# Mutating a helical minibinder against a Nocardia SARP regulator

A histidine on an arginine-rich helix marked the binding site on the target, a SARP family transcriptional regulator from Nocardia terpenica. All structures and binding outcomes described here are computational estimates, and none has been measured.

Target sequence, possibly a single domain of the protein: MLAILALESGRVVSYEELTAELWPEGRPADPRNALQANATRIRRLLSAPDMLRAARSGYQLSVAPECVDANRFLALSTSASALVGADPARAVRSLEQALQLWRGDALMGTQDSARCSYEAAYLEEHRLNAWYALECARLALGHDRLAIAELRRLVQAYPNQERLIELCMLALYRMGRQAEALTLYHRSRRELAREMGVEPSPTLERMYTGILAHDPPRPEFDCVFQ

Starting binder, 89 residues: GSEEGLEEIDKAADAFEDVAEKLEREFEEEEGSSTEFAYRLSADLIEFDKLFDEAEEADDEDDLRDIAKRVQDAIEEFKEFYEEFKRRR

Modelled complex:
């Protein structure tokens, strides 16, 4: 019952729908009473029992706004990332909207919510994916200067994210800033060795050698078209 | 210790990188980049990586000081290269 209501957060789930989901083979003699008993048990588990309200047609669970924003962020970022190749301008607008749901290092309140079903690491991984997709879309639009400014900030904050380093190097190269691309690679190599005990991946090495040969590879997203 | 020696080498490499980036921006309006400048920069950066790797495996502070001196000398040689390169324009 709790899982069904959490997936439908903010929407009334009917008695009929709840009964069908909870007892697919054998309906209780009094489904309304069985649902009420379940609702009582759920309220004991909630930090605020009024989060679960009985409506005329069913029950409604109102989770903290941070869980609503997490679902919205995941939906927007996933759909926008799929548009980077086909409609980069729309991808930029949607990814910016998705990322604006974050306040610093936290998607609004998810760090404190016991009712949010998402792990913080899962949301952070999607945040990194969204940032990467946003900058790919900006490069596809020729917005290289803006992309470089954001990518430098991201590489400083996430020095082990090689795909961000690769994309920043490509953007710098496209702007005729080869020295900055070369120095970024070597600085990142030293940081990876010091902090992680690893060498750059073959993909990152290919970007470096490609820039020297004036034929850099394209990123894994098909976002870089001219 | 070796941690302090590695920090000095890293700071010297960062200073060199900042100089190289500044000098490239001074050239950007004519050709965007120079093949000679890019190859010299790449060669020096590769050498700095080798010196960094040597410093990580170094056993004593005298070796680390020798490596740090080699980095400082490379920075001065790059600055001399740049002044000569700029004068030939």
């Amino acid at each position: 019952m709790l899982a069904i209501l959490a997936l439908e957060s903010g929407r009334v789930v009917s008695y009929e729908e709840l009964t069908a989901e909870l007892w697919p083979e054998g309906r209780p003699a009094d489904p309304r009473n069985a649902l009420q008993a379940n609702a009582t048990r759920i309220r004991r588990l909630l930090s605020a029992p009024d989060m679960l309200r009985a409506a005329r047609s069913g029950y409604q669970l109102s989770v903290a706004p941070e869980c609503v924003d997490a679902n919205r962020f995941l939906a927007l970022s996933t759909s926008a990332s799929a548009l980077v190749g086909a409609d980069p301008a729309r991808a930029v607008r949607s990814l910016e909207q998705a990322l604006q749901l974050w306040r610093g290092d936290a998607l609004m309140g998810t760090q404190d919510s016991a009712r949010c079903s998402y792990e913080a690491a899962y949301l952070e991984e999607h945040r990194l994916n969204a940032w990467y997709a946003l900058e790919c879309a900006r490069l596809a639009l020729g917005h290289d200067r803006l992309a470089i400014a954001e990518l430098r900030r991201l590489v400083q904050a996430y020095p082990n994210q090689e795909r961000l380093i690769e994309l920043c190097m490509l953007a710098l190269y496209r702007m005729g800033r080869q020295a900055e691309a070369l120095t970024l690679y070597h600085r990142s190599r030293r940081e990876l060795a010091r902090e992680m005990g690893v060498e750059p991946s073959p993909t990152l090495e290919r970007m470096y050698t490609g820039i020297l040969a004036h034929d850099p590879p394209r990123p894994e997203f098909d976002c870089v078209f001219q | 210790g070796s941690e302090e020696g590695l920090e000095e080498i890293d700071k010297a490499a960062d200073a060199f990188e900042d100089v190289a980036e500044k000098l490239e921006r001074e050239f950007e309006e004519e050709e965007g980049s120079s093949t000679e400048f890019a190859y010299r920069l790449s060669a020096d950066l590769i050498e700095f990586d080798k010196l960094f790797d040597e410093a990580e495996e170094a056993d004593d502070e005298d070796d680390l000081r020798d490596i740090a001196k080699r980095v400082q000398d490379a920075i001065e040689e790059f600055k001399e290269f740049y002044e000569e390169f700029k004068r030939r324009r």

That histidine, H186, lay between an uncharged patch (A179, L182, T183) and a basic stretch (R187, R189, R190, R194). Helix 1 of the binder faced the arginines with D10, D14, E17 and D18. Helix 2 laid L41 and L45 on the uncharged patch and hydrogen-bonded to target H186 through D49. Each mutant was made from, and compared with, the best design so far, called the baseline. Mutations always refer to the binder.

## 1. L41F and F52L

The L41F/F52L mutant ranked far lower than the starting design. In helix 2, L41 had rested on target A179 and F52 on target R190, but the mutant could not be placed reliably on the target. A bulky ring at 41 may have crowded the interface, or leucine at 52 may have covered the arginine poorly. Both mutations were dropped, their effects unseparated.

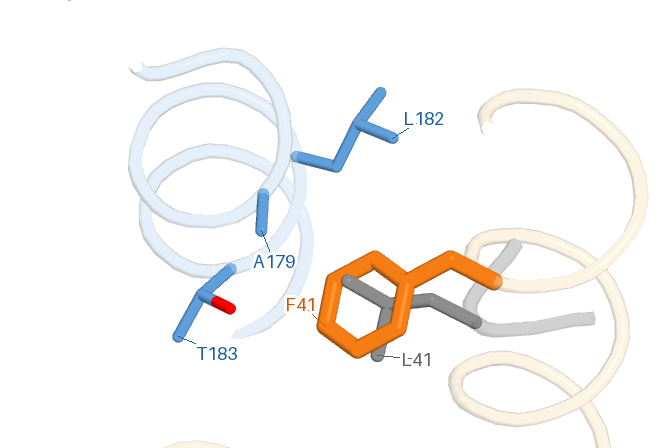
L41F is shown near target A179, L182 and T183, with the old side chain in gray, the new one in orange and target residues in blue. Throughout, dashed lines are the polar contacts of just the one model drawn; the discussion ignores those that don't recur across predictions.

## 2. A13M and A20V

Together, A13M and A20V were computed to be favorable, and both entered the baseline. In helix 1, A13 had only grazed target R190, whereas methionine lay against it. V20 lightly touched target T183 as well as A179, which the alanine had also brushed. The added nonpolar contact may have outweighed the loss of salt bridges from binder D10 and D14 to R190 and from D18 to R187, though neither mutation could be credited alone.

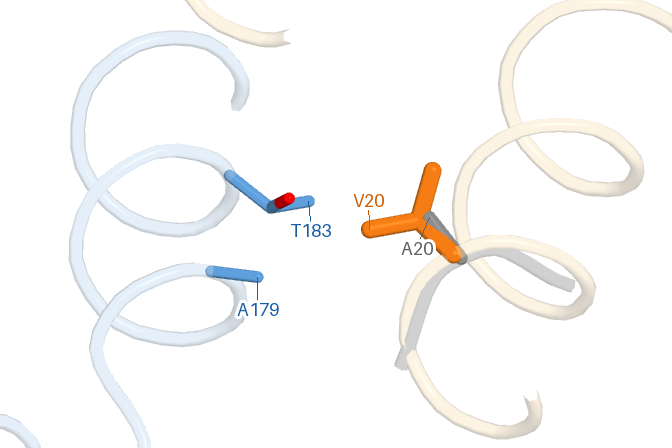
A20V is shown beside target A179 and T183.

## 3. L45D

L45D gave a far poorer predicted binder and was discarded. The helix 2 leucine had nestled against target L182, T183 and H186, and with aspartate no dependable binding mode emerged. The mutation probably removed central hydrophobic contact while placing a charge where it would be costly to bury.

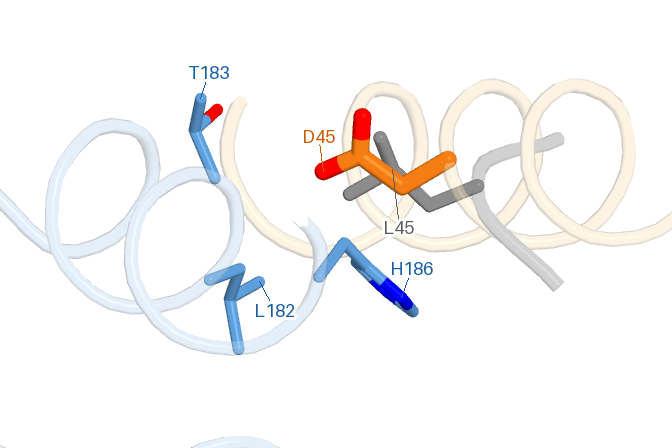
L45D is shown with target L182, T183 and H186.

## 4. L41N

The predicted effect of L41N was strongly negative, so leucine stayed. Its contact with target A179 gave way to a complex too uncertain to interpret. Asparagine is close to leucine in size, which suggested that its polar amide was ill suited to the methyl group of A179.

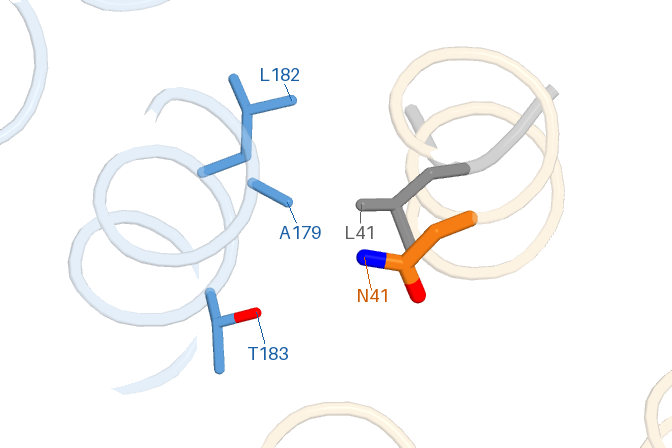
L41N is shown near target A179, L182 and T183.

## 5. L45M

The L45M mutant ranked lower and was not kept. Methionine retained the contact with target H186 but lost those with L182 and T183. New contacts elsewhere, including binder F37 against target A179, did not compensate. Taken with L45D, this suggested that the position depended on leucine's branched shape as well as its hydrophobicity.

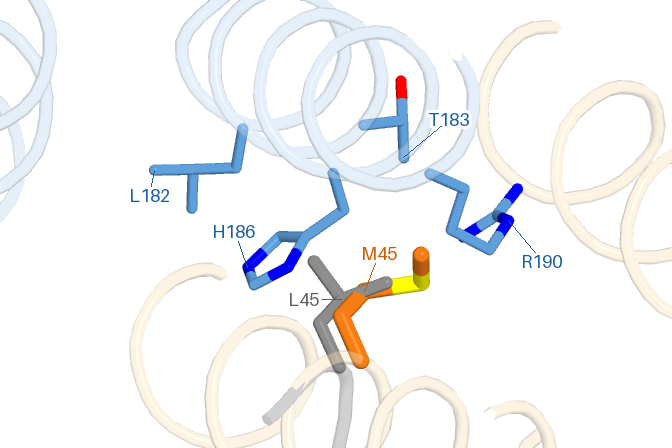
L45M is shown among target L182, T183, H186 and R190.

## 6. A38V

A38V produced a better predicted binder, which became the baseline. The helix 2 alanine had only skimmed target Q178, L182 and L212, while valine sat firmly against Q178, plausibly filling spare room. Salt bridges from binder D14 to R190 and D18 to R187 also returned, along with a hydrogen bond from binder E21 to T183.

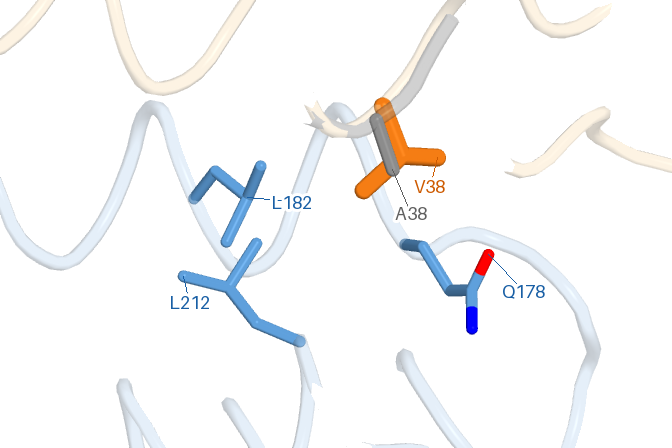
A38V is shown with target Q178, L182 and L212.

## 7. L23A

L23A ranked higher and was carried forward. Neither side chain at this helix 1 position made lasting contact with the target. Elsewhere, binder V20 settled against target A179 and T183, and binder F52 against R194, while the polar contacts gained with A38V disappeared. The smaller residue may have let the helices seat differently, trading polar interactions for closer packing.

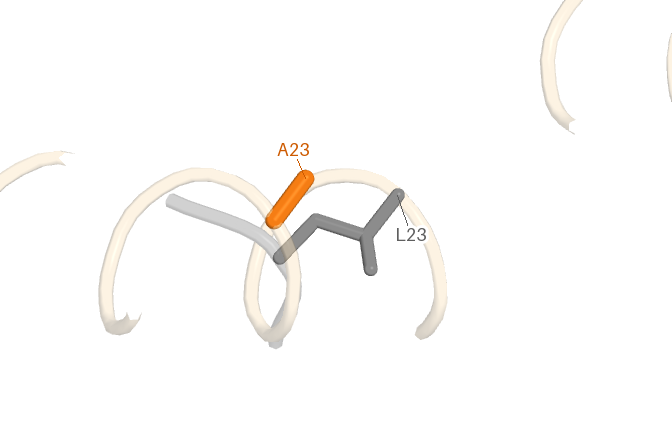
L23A is shown with no target residue near enough to be drawn.

## 8. L41M

L41M was computed to be highly unfavorable and was rejected. Methionine kept the contact with target A179 and extended to L182. However, binder V20 came away from target T183, Y39 came away from L212, and S42 lost its hydrogen bond to Y208. The longer side chain may have won local contact by displacing the surrounding interface.

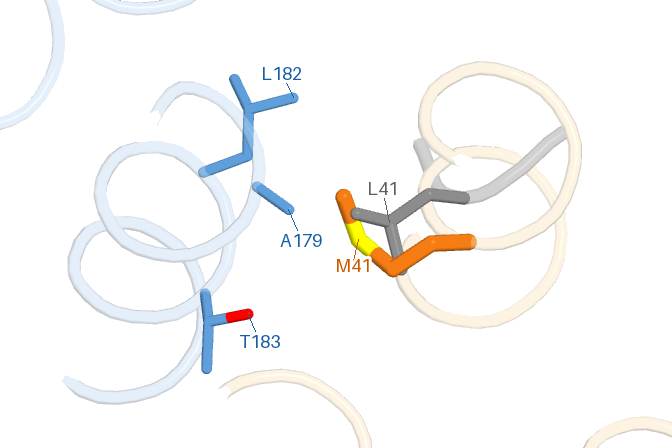
L41M is shown near target A179, L182 and T183.

## 9. Y39F and D49E

Combining Y39F with D49E made a much poorer predicted binder, and neither was retained. In helix 2, Y39 had leaned on target L212, but phenylalanine held no persistent contact. E49 still hydrogen-bonded to target H186, yet no longer lay against it, and its salt bridge moved from R190 to R189. Either the missing hydroxyl or the longer acid could have been responsible.

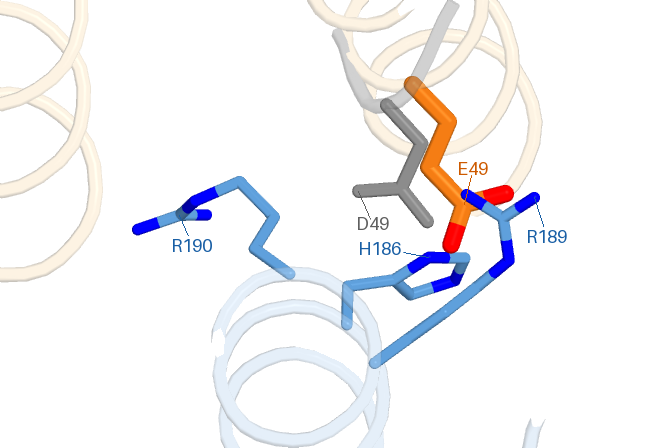
D49E is shown with target H186, R189 and R190.

## 10. L41V

The predicted effect of L41V was about neutral, and the baseline kept leucine. Valine preserved the contact with target A179, which binder F37 now also met, although the S42 hydrogen bond to target Y208 and the F52 and E56 contacts with target R194 were lost. Set against asparagine and methionine, valine suggested that this position suited a compact, branched, nonpolar side chain.

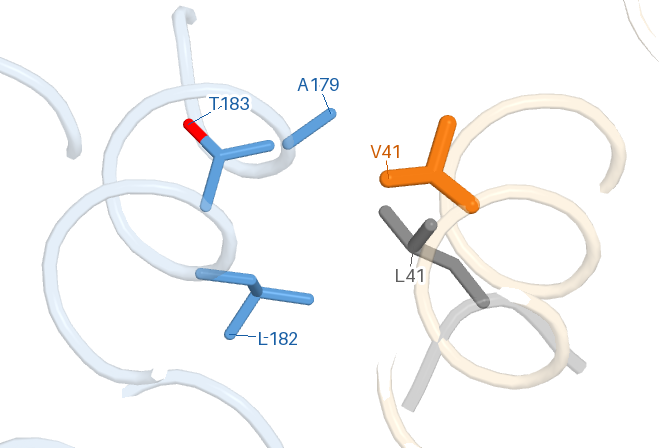
L41V is shown near target A179, L182 and T183.

## 11. F48L

F48L was computed to be favorable and joined the baseline. Neither residue at this helix 2 position engaged the target consistently, so the contacts did not explain the gain. A change in the binder's internal packing was one possibility.

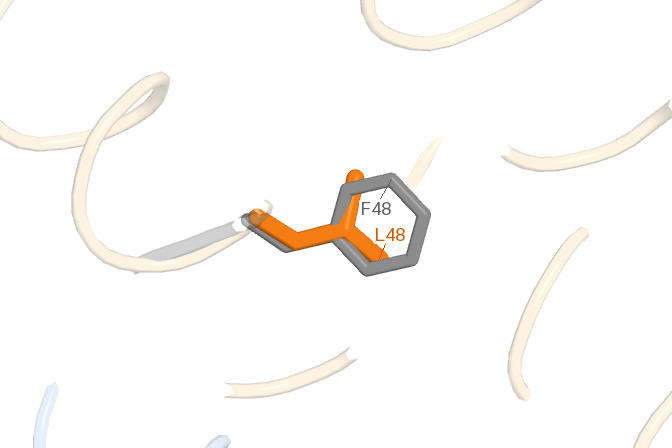
F48L is shown with no target residue within drawing range.

## 12. G32N

The G32N mutant ranked about level with the baseline and was not adopted. This loop glycine had just brushed target G176, and asparagine made no regular contact. Binder E17 also stopped lying against target R187. The loop position appeared to contribute little.

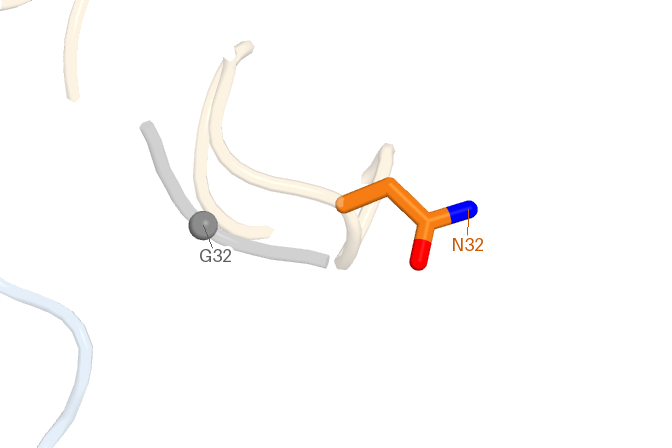
G32N is shown with the old binder superimposed on the new pose and no target residue close enough to appear.

## 13. L6M

L6M had essentially no predicted effect, leaving the baseline unchanged. The leucine, early in helix 1, had no stable contact with the target, and methionine only just reached target R194. So marginal a touch was probably too little to matter.

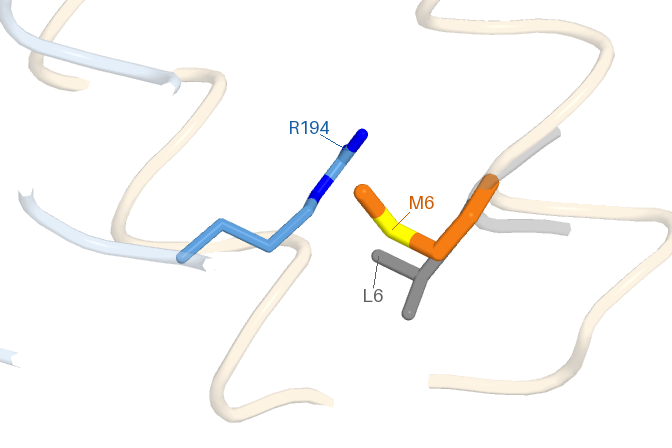
L6M is shown beside target R194.

## 14. F37M

F37M ranked far lower and was set aside. The helix 2 phenylalanine had made only glancing contact with target A179, which methionine did not maintain. Its neighbors V38 and Y39 lost their hold on target Q178 and L212, and binder D14 lost its salt bridge to R187. The ring may therefore have braced this end of the helix despite touching the target so lightly.

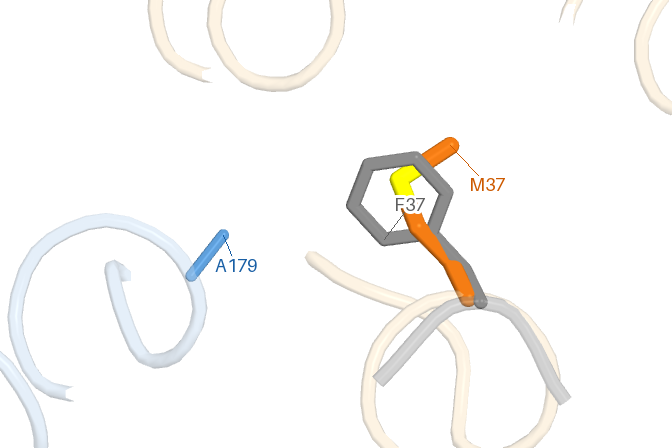
F37M is shown near target A179.

## 15. D53E

D53E yielded a poorer predicted binder, so aspartate remained. Both acids at this helix 2 position formed a salt bridge with target R189, but the longer glutamate also approached target E199. Repulsion between the two carboxylates was a likely cost, which an added bridge from binder D49 to R189 did not offset.

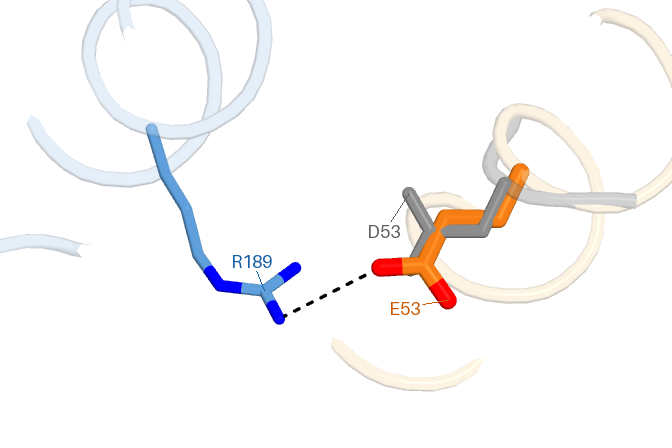
D53E is shown with target R189.

## 16. E17A

The predicted effect of E17A was negative, and it was not carried forward. The helix 1 glutamate had lain along target R187 and formed salt bridges with R187 and R190, whereas alanine only met T183. Binder D10 and D14 picked up bridges to R190, but F52 and E56 lost target R194. The other acids apparently could not replace a glutamate spanning both arginines.

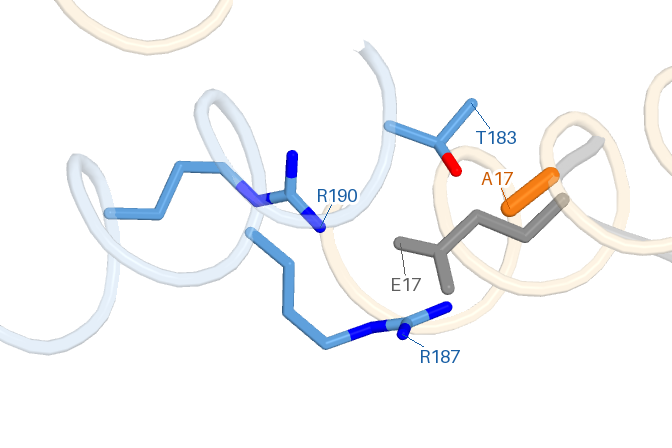
E17A is shown with target T183, R187 and R190.

## 17. I46Q

I46Q was neither a better nor a poorer predicted binder to any clear degree, and isoleucine was retained. The helix 2 isoleucine had grazed target H186, and glutamine grazed both H186 and Y208, while binder E17 again eased away from R187. This peripheral position seemed to tolerate a polar side chain.

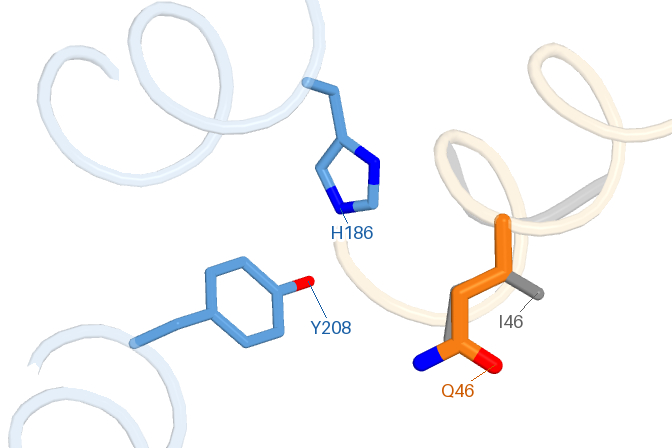
I46Q is shown beside target H186 and Y208.

## The resulting design

The best design overall was the F48L mutant, carrying A13M, A20V, L23A, A38V and F48L. It ranked far higher than the starting binder, and its interface was predicted with confidence.

Final sequence: GSEEGLEEIDKAMDAFEDVVEKAEREFEEEEGSSTEFVYRLSADLIELDKLFDEAEEADDEDDLRDIAKRVQDAIEEFKEFYEEFKRRR

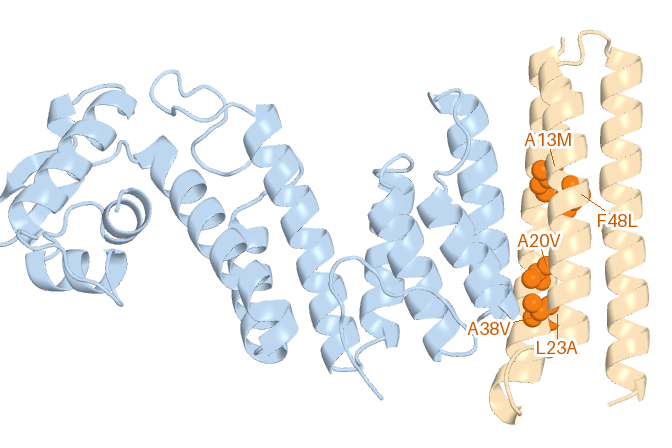
The whole final complex is shown with the target in pale blue, the binder in pale orange and the side chains that differ from the start as orange spheres.

## What the predictions favored for this target

The predictions favored branched, nonpolar side chains on the uncharged patch: leucine at binder position 45 against target L182, T183 and H186, and leucine or valine at 41 against A179. Polar residues and methionine were unfavorable at both. Around this center, they favored modest nonpolar additions, with V38 against target Q178 and, as a pair, M13 and V20 against R190 and T183.

The basic stretch was best matched by well-placed acids. Binder E17 bridged target R187 and R190, D49 joined H186 and R190, and the short D53 reached R189 without nearing E199. Other modelled contacts, not tested singly, included binder E24 with the target backbone from Q178 to E180, S42 with Y208, Y39 with L212, and F52 with R190 and R194.

Behind the interface, the predictions favored smaller residues at binder positions 23 and 48 and retention of the ring at 37, while the mutations tried at 6, 32 and 46 mattered little. They argued against removing the glutamate at 17, extending an acid toward target E199, or lengthening a central side chain at the expense of the contacts around it.